The chemical problem at this site is one of mixed surfaces. The target is the DUF385 domain-containing protein from Nocardia stercoris, and the face in question brings together a greasy stretch of helix, a few aromatic side chains and the edge of some strands. Polar side chains interrupt that face, and beside it lies a loop carrying proline, glycine and a positively charged arginine. A binder has to cover the greasy parts without leaving the polar groups and the charge unanswered. The binder here was a small protein of 63 residues that offered two helices to the site.

Nothing on this page was measured in a laboratory: the structures were modelled, and each effect was called from how a structure prediction model scored the interface.

Target sequence: MRIQRAANWVVTRLLRSPLAGGPGRSLILLHVVGRKSGKKYDVPVAYVRDGDELVIGSPFGWMRNLRTGEPLAVHYLGRPHTADVVVHTAADAVAADYTVICRGNKQFASFNNIRLDATGNPDTGDLRAAWELGARSARLRIR

Starting binder sequence: MTIEEQLDAIDAIIAPILKEILRLLKIRAELGRPDKEVDDALNKALFKNAFQNQKFNDVASKQ

Modelled complex:
């Protein structure tokens, strides 16, 4: 899959560069270390700011490598940082975080099959379904 | 030549083209010519690719 690897390489190089603030402005690059394998992964994720925190969410298994209280290396707006992480797995906490993300990013809602009402609020049934399919969320504080 | 071999050969040509496009975009940005329409189109494509990247990493990170 050379095209997918090349596309992934391009995205990660963009997010490590000044271009991150323009075309990459809604994405943060996480430098995740696999807990079992020790392998390093560059994972681009959408985020929404909520005060001093960046809110992220994903239904995919790489989220299991994030743990509350374990610092995470990131590239945020093209620059390297360390982030303090709080992970949420409980249904109500994940729904609250996903509501923030869906209000701030309609593409995120669409790709996660979460309908929005006329005021931009996510459907509570769709939030519950996403959680049942494995959705987790996290809040990042950039140091 | 198999179909898989033909696809690999095409991918080998496309990969360096994608990298050159990124290099030229960085130079263009450094010269102070950001273009909102280009930036918005790239943002949409990058978001779609980020979702696909997470799915790709999910396969790799299950162990």
């Amino acid at each position: 899959m050379r095209i997918q690897r090349a596309a992934n390489w391009v995205v990660t190089r963009l997010l490590r560069s000044p271009l991150a603030g323009g075309p990459g402005r809604s994405l943060i690059l996480l430098h995740v270390v696999g807990r079992k394998s020790g392998k390093k992964y560059d994972v681009p994720v959408a985020y929404v700011r909520d005060g001093d925190e960046l809110v992220i969410g994903s239904p995919f298994g790489w989220m299991r490598n994030l743990r509350t209280g374990e610092p995470l290396a990131v590239h945020y707006l093209g620059r390297p940082h360390t982030a303090d992480v709080v992970v949420h797995t409980a249904a109500d906490a994940v729904a609250a975080d996903y509501t923030v993300i869906c209000r701030g990013n309609k593409q995120f809602a669409s790709f996660n099959n979460i309908r929005l009402d006329a005021t931009g609020n996510p459907d509570t049934g769709d939030l519950r379904a996403a959680w049942e399919l494995g959705a987790r969320s996290a809040r990042l504080r950039i140091r | 030549m198999t179909i898989e071999e033909q696809l690999d050969a095409i991918d080998a040509i496309i990969a360096p083209i994608l990298k050159e496009i990124l290099r030229l975009l960085k130079i263009r940005a450094e010269l102070g010519r950001p273009d909102k329409e280009v930036d918005d189109a790239l943002n949409k494509a990058l978001f779609k690719n980020a979702f696909q990247n997470q799915k790709f990493n999910d396969v790799a990170s299950k162990q």

On the target, Ile3, Ala6, Ala7, Val10, Val11 and Leu14 gave the helical part of the site its greasy character, with Gln4 and Asn8 among them. The loop ran through Pro23, Gly24, Arg25 and Ser26. Val43, Pro44, Val45 and Ala46 came from a strand, and Phe60, Trp62 and Phe111 supplied the aromatic rings. The starting binder had no reliable modelled placement on this surface, so its contacts could not be described. It served as the first parent sequence.

## Mutant Q54L

If I had to sum up Q54L in a word, it would be worse, as far as the prediction went. The parent sequence was kept. Residue 54 lay in the binder's second helix. Neither the parent's glutamine nor the new leucine came with a trustworthy placement, so contacts could not explain the result. One inference is that the polar amide was worth more here than a greasy side chain of similar size.

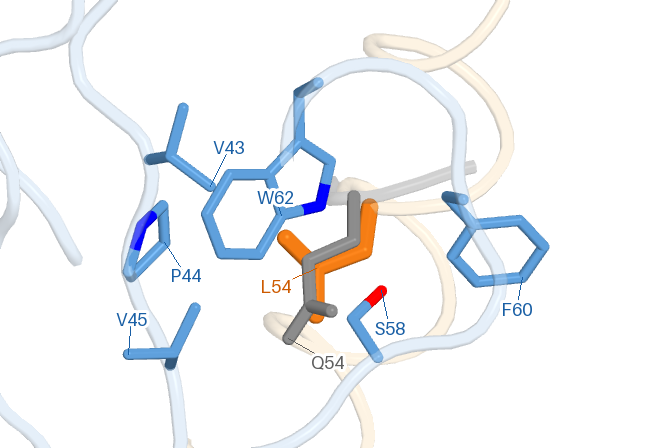
Close-up of Q54L, with the old side chain in gray, the new one in orange and the target's Val43, Pro44, Val45, Ser58, Phe60 and Trp62 in blue. In every panel, a dashed line is a polar contact in that particular model; the discussion ignores those that don't recur across predictions.

## Mutant Q54E

Per the model, Q54E probably left recognition of the target intact. It ranked level with the parent sequence and was not carried forward. The substitution kept the length and polarity of the binder's Gln54 but added a negative charge. The model again settled on no dependable pose for either version, so there were no contacts to compare. Polarity, which glutamate kept and leucine had lost, may be what mattered at this position.

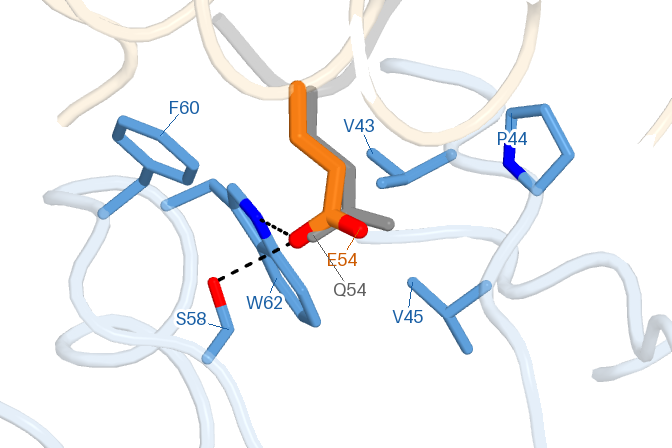
Close-up of Q54E beside the target's Val43, Pro44, Val45, Ser58, Phe60 and Trp62.

## Mutant A50V

Consider A50V. Relative to the parent sequence, the predicted affinity of this binder for the target was neither raised nor lowered, and the alanine stayed. Position 50 was also in the second helix, one turn before Gln54. Valine is a little larger than alanine and just as greasy, so this was a mild change. With no reliable pose before or after, the contacts could not say why it made no difference.

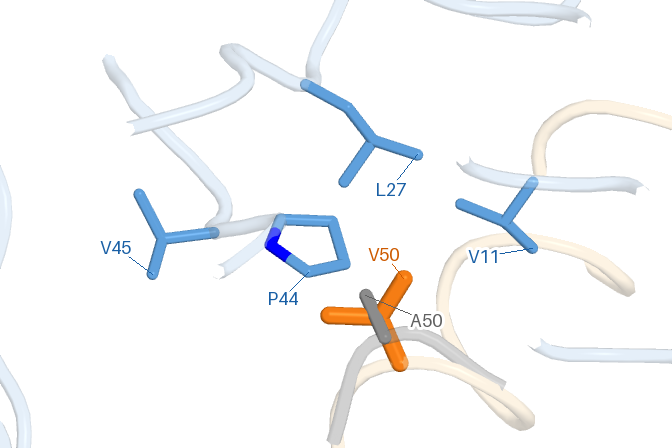
Close-up of A50V beside the target's Val11, Leu27, Pro44 and Val45.

## Mutant K48S

K48S, in a word, was better, at least by prediction. Serine at 48 was carried forward into a new parent sequence. The lysine had belonged to a binder with no trustworthy placement, so its old contacts were unknown. With serine in the second helix, a confident pose appeared, and Ser48 rested against the target's Phe111. A likely reason is that a small, uncharged side chain suited the neighborhood of an aromatic ring better than a long, positively charged one.

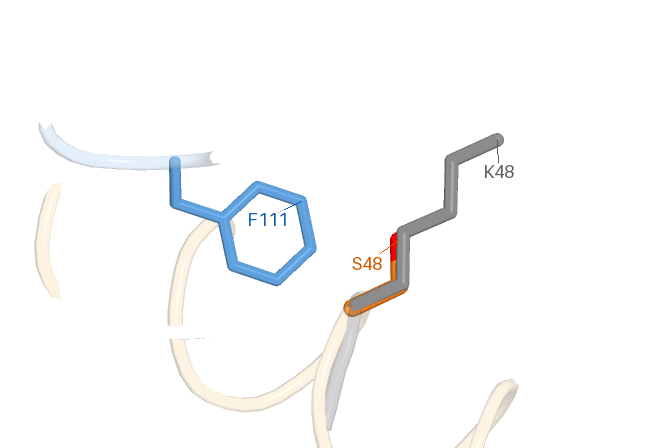
Close-up of K48S beside the target's Phe111.

## Mutant D58Y

Per the model, D58Y probably impaired recognition of the target, and the parent sequence stood. Asp58 sat toward the end of the binder's second helix. There it lay against the target's Phe60 and hydrogen-bonded to the backbone of Gly61. With tyrosine in its place the confident pose was gone, so no replacement contacts could be read. The bulky ring probably could not stand in for a compact acid at this spot.

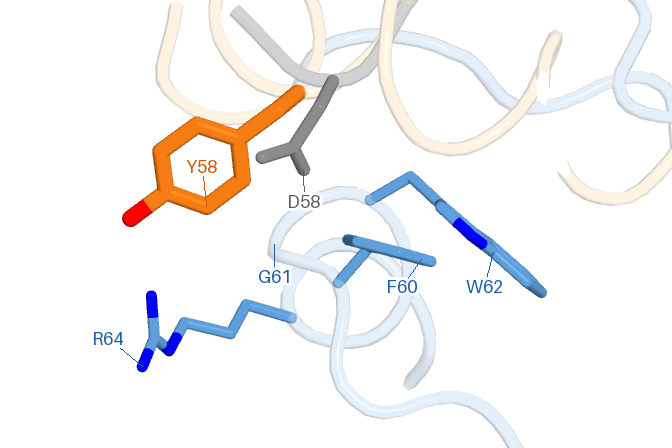
Close-up of D58Y beside the target's Phe60, Gly61, Trp62 and Arg64.

## Mutant K62P

Consider K62P. Relative to the parent sequence, the predicted affinity of this binder for the target was lowered, and the lysine was retained. Lys62 was the binder's next-to-last residue and had no lasting contact with the target, so the loss could not be traced to a broken interaction. The proline version had no dependable pose either. Proline fits poorly within helices, and a disturbed helix end is a possible cause, though the contacts did not show one.

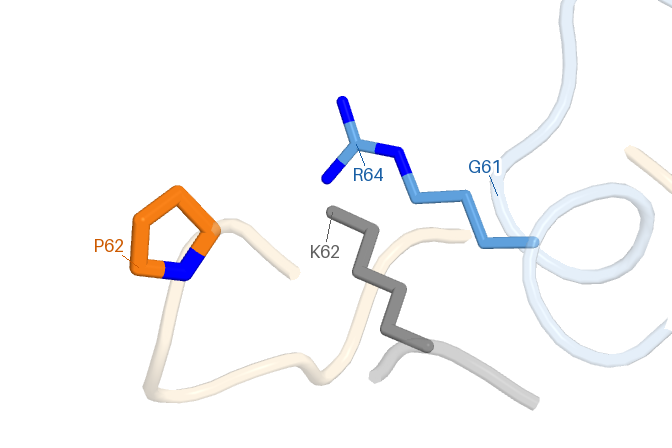
Close-up of K62P, with the mutant laid onto the earlier design's pose, beside the target's Gly61 and Arg64.

## Mutant S61L

If S61L had to be summed up in a word, it would be neutral, going by the prediction. It was not carried forward. Ser61, near the binder's C-terminus, only grazed the target's Tyr41. Leucine made fuller contact with Tyr41 and also reached Trp62. Elsewhere the binder's Asn49 gained a hydrogen bond to the target's Asn8, while the binder's Phe56 lost its contact with Met1. The extra greasy contact apparently brought no net benefit, and the contacts did not say why.

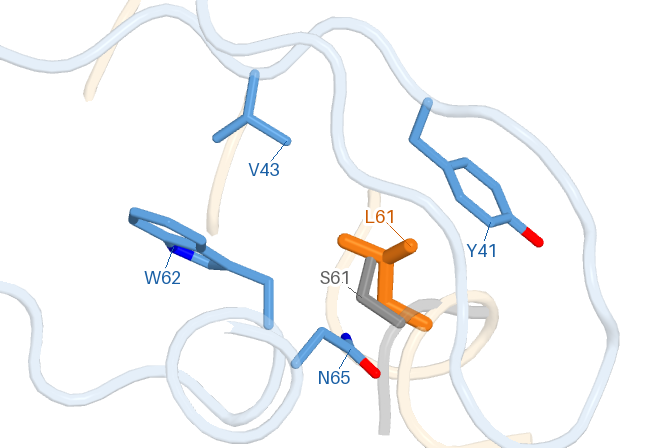
Close-up of S61L beside the target's Tyr41, Val43, Trp62 and Asn65.

## Mutant S48M

Per the model, S48M probably left recognition of the target intact, so Ser48 remained in the parent sequence. Both side chains sat against the target's Phe111, and both were uncharged, which may be why they ranked alike. The binder's contacts with the loop did shift. The salt bridge to the target's Arg25 passed from Asp39 to Asp40. Leu42 moved from Arg25 to Pro23, and Asn43 exchanged a hydrogen bond to Arg25 for contact with Pro23.

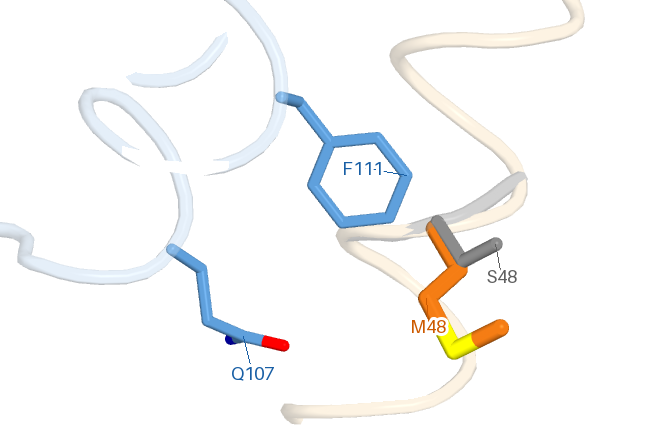
Close-up of S48M beside the target's Gln107 and Phe111.

## Mutant S61I

Consider S61I. Relative to the parent sequence, the predicted affinity of this binder for the target was lowered, and serine stayed at 61. The parent's Ser61 had only a glancing contact with the target's Tyr41, so little was there to lose. The isoleucine version nevertheless had no reliable pose. Leucine, the same size and equally greasy, had been neutral here. Size and polarity therefore cannot explain the drop; the different branching of isoleucine might, but the contacts did not settle it.

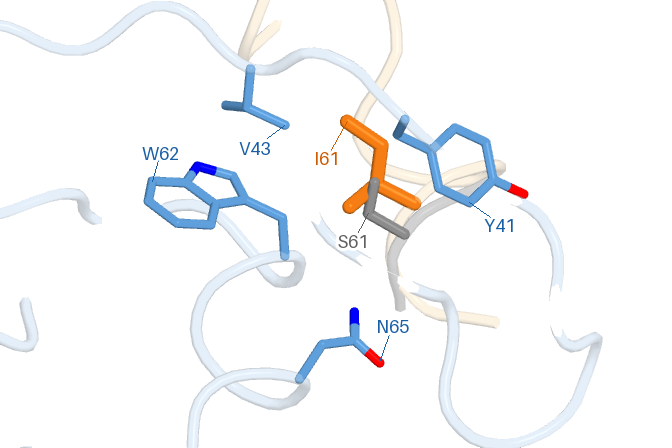
Close-up of S61I beside the target's Tyr41, Val43, Trp62 and Asn65.

## Mutant F47W

F47W in a word? Worse, according to the prediction. Phe47 was kept. In the parent sequence this second-helix ring lay against the target's Ser26, Leu27, Ala46 and Gln107, a mixed greasy and polar patch. Tryptophan is larger still, and with it the model no longer gave a confident placement. The likeliest reading is that the patch had no room for a bigger ring.

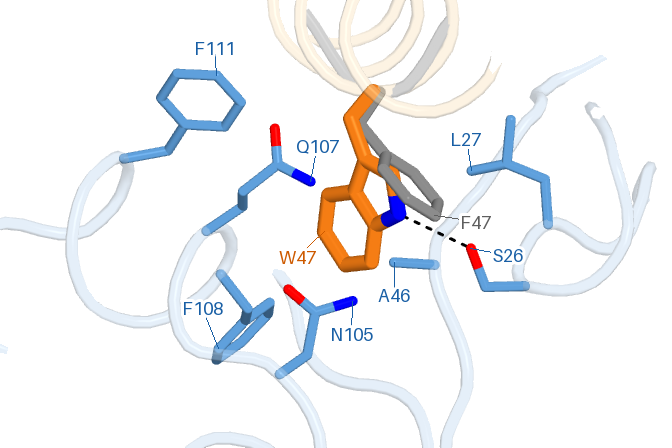
Close-up of F47W beside the target's Ser26, Leu27, Ala46, Asn105, Gln107, Phe108 and Phe111.

## Mutant A12E

Per the model, A12E probably impaired recognition of the target, and it was set aside. Ala12 sat in the binder's first helix and made only slight contact with the target's Arg2. A glutamate might have been expected to welcome a positively charged neighbor, but the mutant had no dependable pose, so no such pairing could be seen. The added size and charge were probably a poor exchange for a small, neutral side chain.

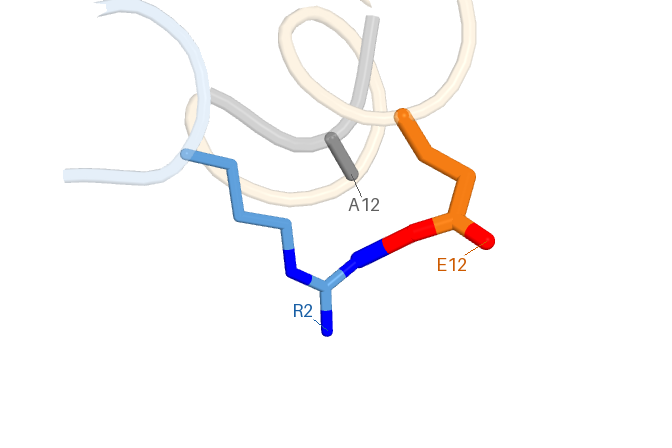
Close-up of A12E beside the target's Arg2.

## Mutant F47I

Consider F47I. Relative to the parent sequence, the predicted affinity of this binder for the target was raised, and by a large margin. Isoleucine was carried forward. It kept the contacts with the target's Ser26 and Gln107 but gave up those with Leu27 and Ala46, so a simple tally of contacts did not account for the gain. The loop contacts of Asp39, Asp40, Leu42 and Asn43 shifted just as they had in S48M, which had been neutral, so that shift alone is an unlikely cause. A smaller, non-aromatic greasy side chain probably fitted this patch better, in keeping with the poor showing of tryptophan.

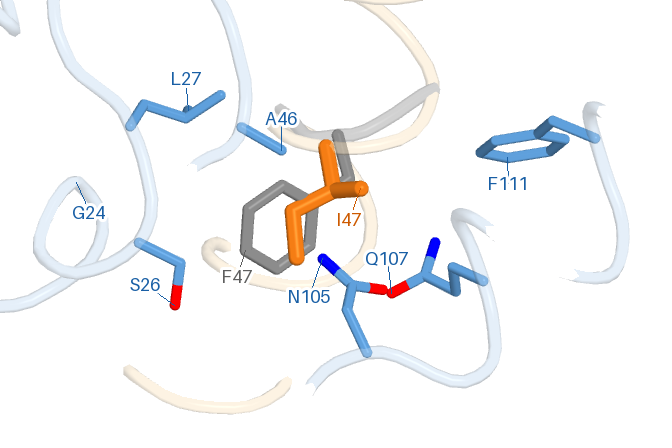
Close-up of F47I beside the target's Gly24, Ser26, Leu27, Ala46, Asn105, Gln107 and Phe111.

## Mutant N43Q

In a word, N43Q was worse, if the prediction holds. The parent sequence kept its asparagine. Asn43 faced the target's loop, where it touched Pro23 and Arg25 and hydrogen-bonded to Ser26 and to the backbone of Pro23. Glutamine, with the same amide on a longer chain, still touched Pro23 and Arg25 and bonded to both Arg25 and Ser26, but the bond to the Pro23 backbone was lost. Nearby, the binder's Ile47 lost contact with Ser26, while Asn49 gained contact with Ala7. The extra length probably spoiled a close fit to the loop.

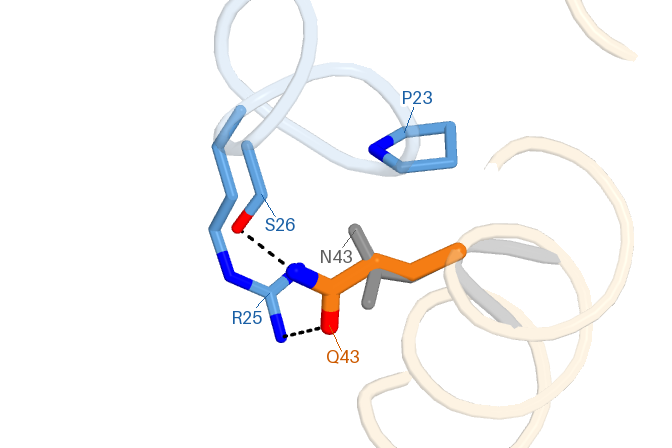
Close-up of N43Q beside the target's Pro23, Arg25 and Ser26.

## Mutant N53D

Per the model, N53D probably impaired recognition of the target, and severely. Asn53 stayed. In the parent sequence this second-helix residue lay against the target's Asn8 and hydrogen-bonded to it. Aspartate is almost the same size but carries a negative charge in place of a neutral amide, and the confident pose disappeared with it. Since size barely changed, the charge or the loss of the amide was probably to blame.

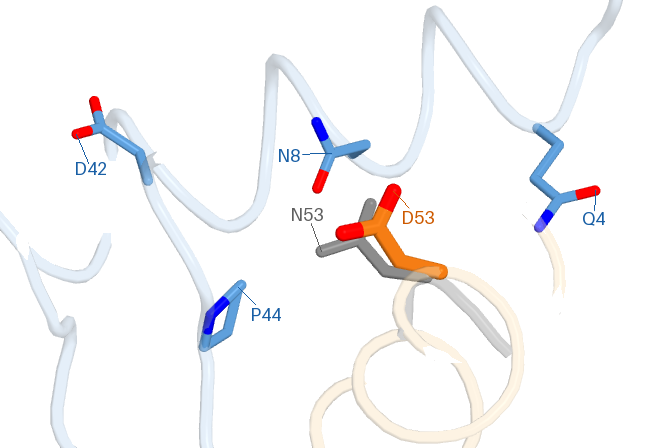
Close-up of N53D beside the target's Gln4, Asn8, Asp42 and Pro44.

## Mutant D58G

Consider D58G. Relative to the parent sequence, the predicted affinity of this binder for the target was lowered, and the aspartate was retained. Asp58 still lay against the target's Phe60 and hydrogen-bonded to the Gly61 backbone; glycine, having no side chain, held no lasting contact. The binder's Val59 picked up Val43 and Trp62, and Ala60 picked up Phe60, but Leu46 let go of Leu27. As with tyrosine at this position, losing the acid's contacts is the likely reason.

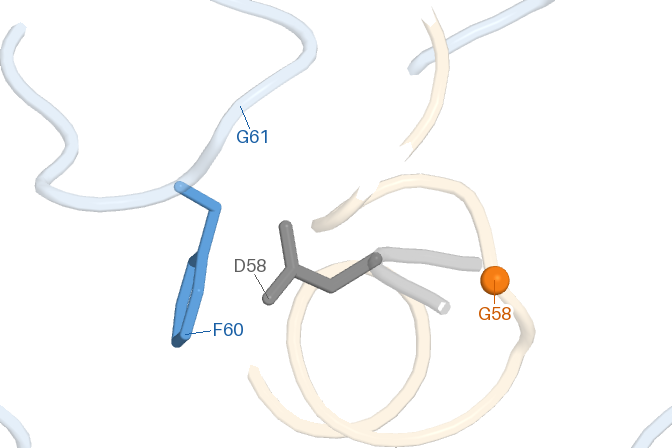
Close-up of D58G beside the target's Phe60 and Gly61.

## Mutant D39Y

If I had to sum up D39Y in a word, it would be worse, and by a wide margin in the prediction. It was not adopted. Asp39, at the start of the second helix, made only light contact with the target's Gly22, Pro23 and Arg25. Tyrosine left the model without a reliable pose. Trading a small negative side chain for a large neutral one near an arginine was probably unfavorable, although such light contacts do not explain so large a loss.

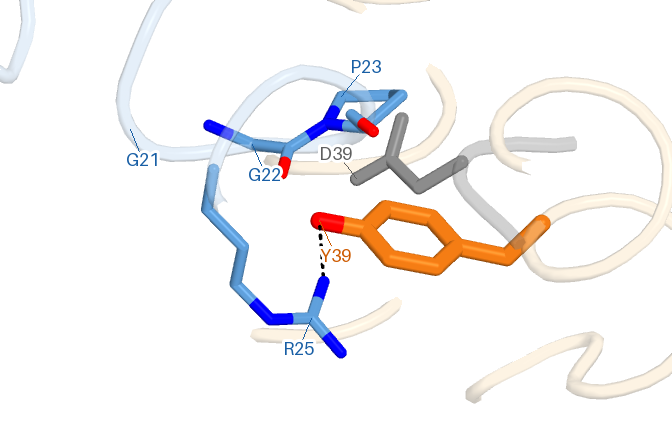
Close-up of D39Y beside the target's Gly21, Gly22, Pro23 and Arg25.

## Mutant D11E

Per the model, D11E probably enhanced recognition of the target, and strongly. Glutamate at 11 joined the parent sequence. Asp11, in the binder's first helix, had touched only the target's Ile3. The longer acid lay against Arg2, Ile3 and Gln4 and hydrogen-bonded to the backbone of Ile3 and Gln4. Other first-helix contacts were rearranged: Ile14 moved from Ile3 to Gln4, Leu18 gained Val10 and Arg28 gained Leu19, while Lys19 lost Trp9 and Leu22 lost Val10. Greater length at 11 probably helped, but this mutant alone could not show whether the new hydrogen bonds were the cause.

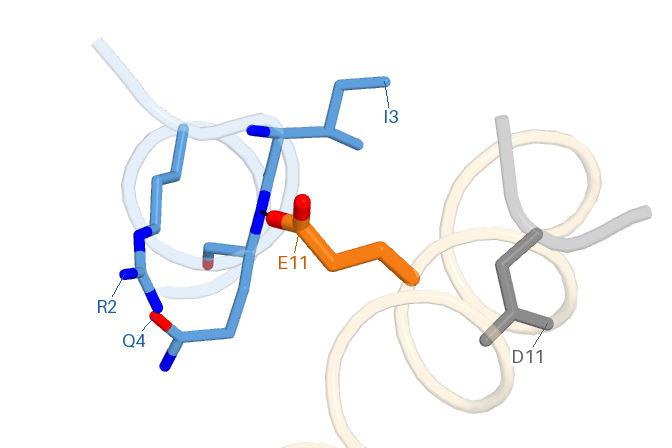
Close-up of D11E, with the old binder laid onto the new pose, beside the target's Arg2, Ile3 and Gln4.

## Mutant L25M

Consider L25M. Relative to the parent sequence, the predicted affinity of this binder for the target was neither raised nor lowered, and leucine stayed. Leu25, in the first helix, brushed the target's Val10, Leu14 and Leu19, and methionine touched the same three just as lightly. Both side chains are greasy and similar in size, which probably explains the even result.

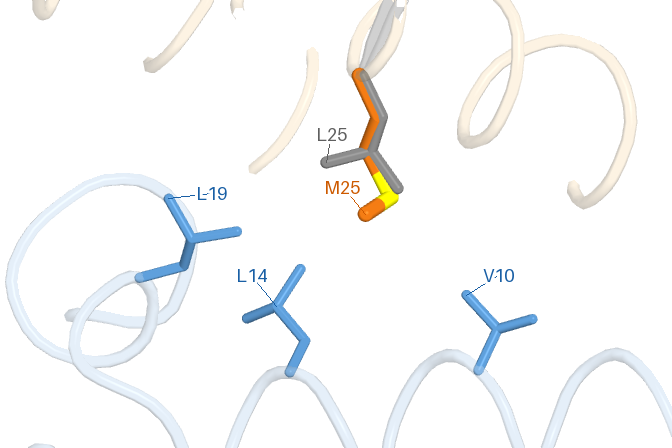
Close-up of L25M beside the target's Val10, Leu14 and Leu19.

## Mutant E11I

E11I was, in a word, neutral by the prediction, and glutamate was kept. Isoleucine gave up the hydrogen bonds to the Ile3 and Gln4 backbone and merely skimmed the target's Arg2. Elsewhere the binder's Asn49 gained contact with Ala7 and a hydrogen bond to its backbone, while Asn53 lost its bond to Asn8 and Phe56 its contact with Arg2. The glutamate's own contacts were therefore probably not essential, though the gains at Asn49 may have offset their loss.

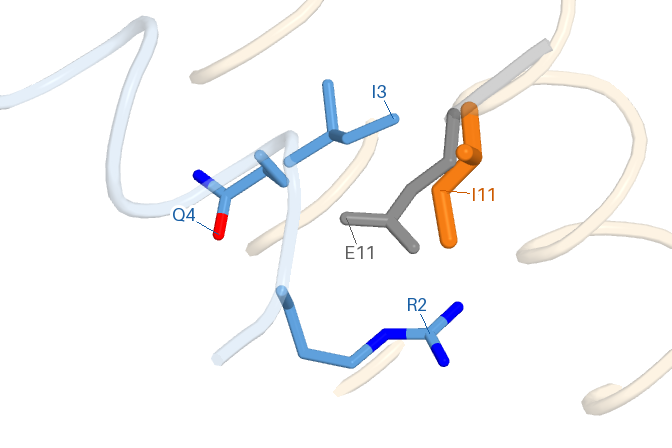
Close-up of E11I beside the target's Arg2, Ile3 and Gln4.

## The final design

The best design overall was the parent sequence that carried D11E, F47I and K48S. It was predicted to be far better than the starting binder, and its modelled interface was confident.

Final binder sequence: MTIEEQLDAIEAIIAPILKEILRLLKIRAELGRPDKEVDDALNKALISNAFQNQKFNDVASKQ

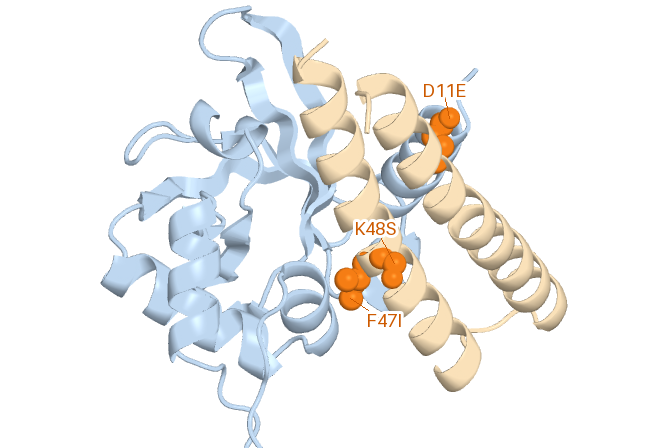
The whole final complex, with the target in pale blue, the binder in pale orange and the side chains that differ from the start, at positions 11, 47 and 48, as orange spheres.

## What this target wants from a binder

The predictions favored a greasy core with carefully placed polar groups around it. In the final model, the binder's Leu18 covered the target's Ala6, Ala7 and Val10, Leu46 covered Val11, Leu14, Pro23 and Leu27, and Phe51 met Phe60 and Phe111. None of these three was varied, so their importance is inferred from contacts alone. Position 47 was tested: isoleucine was strongly favored over phenylalanine, and tryptophan fared worse than phenylalanine. Next to it, position 48 favored an uncharged side chain, with serine and methionine ranking alike and lysine behind.

The polar positions were less forgiving. Asn53, which bonded to the target's Gln4 and Asn8, was best left as a neutral amide. Asn43 suited the Pro23 to Ser26 loop better than the longer glutamine. Asp58 was favored over both tyrosine and glycine. Near Arg25, Asp40 formed the salt bridge, and replacing its neighbor Asp39 with tyrosine was predicted to be very costly. Gln54 bonded to Ser58, Trp62 and the Pro44 backbone in the final model. Glutamate matched it and leucine did not, though both were tried before any confident pose existed.

At position 11, glutamate and isoleucine both seemed preferable to aspartate, so a longer or bulkier side chain may matter more than any particular hydrogen bond. Leucine or methionine served equally at 25, and alanine or valine at 50. The predictions advised against glutamate at 12, proline at 62 and isoleucine at 61, where serine and leucine ranked alike.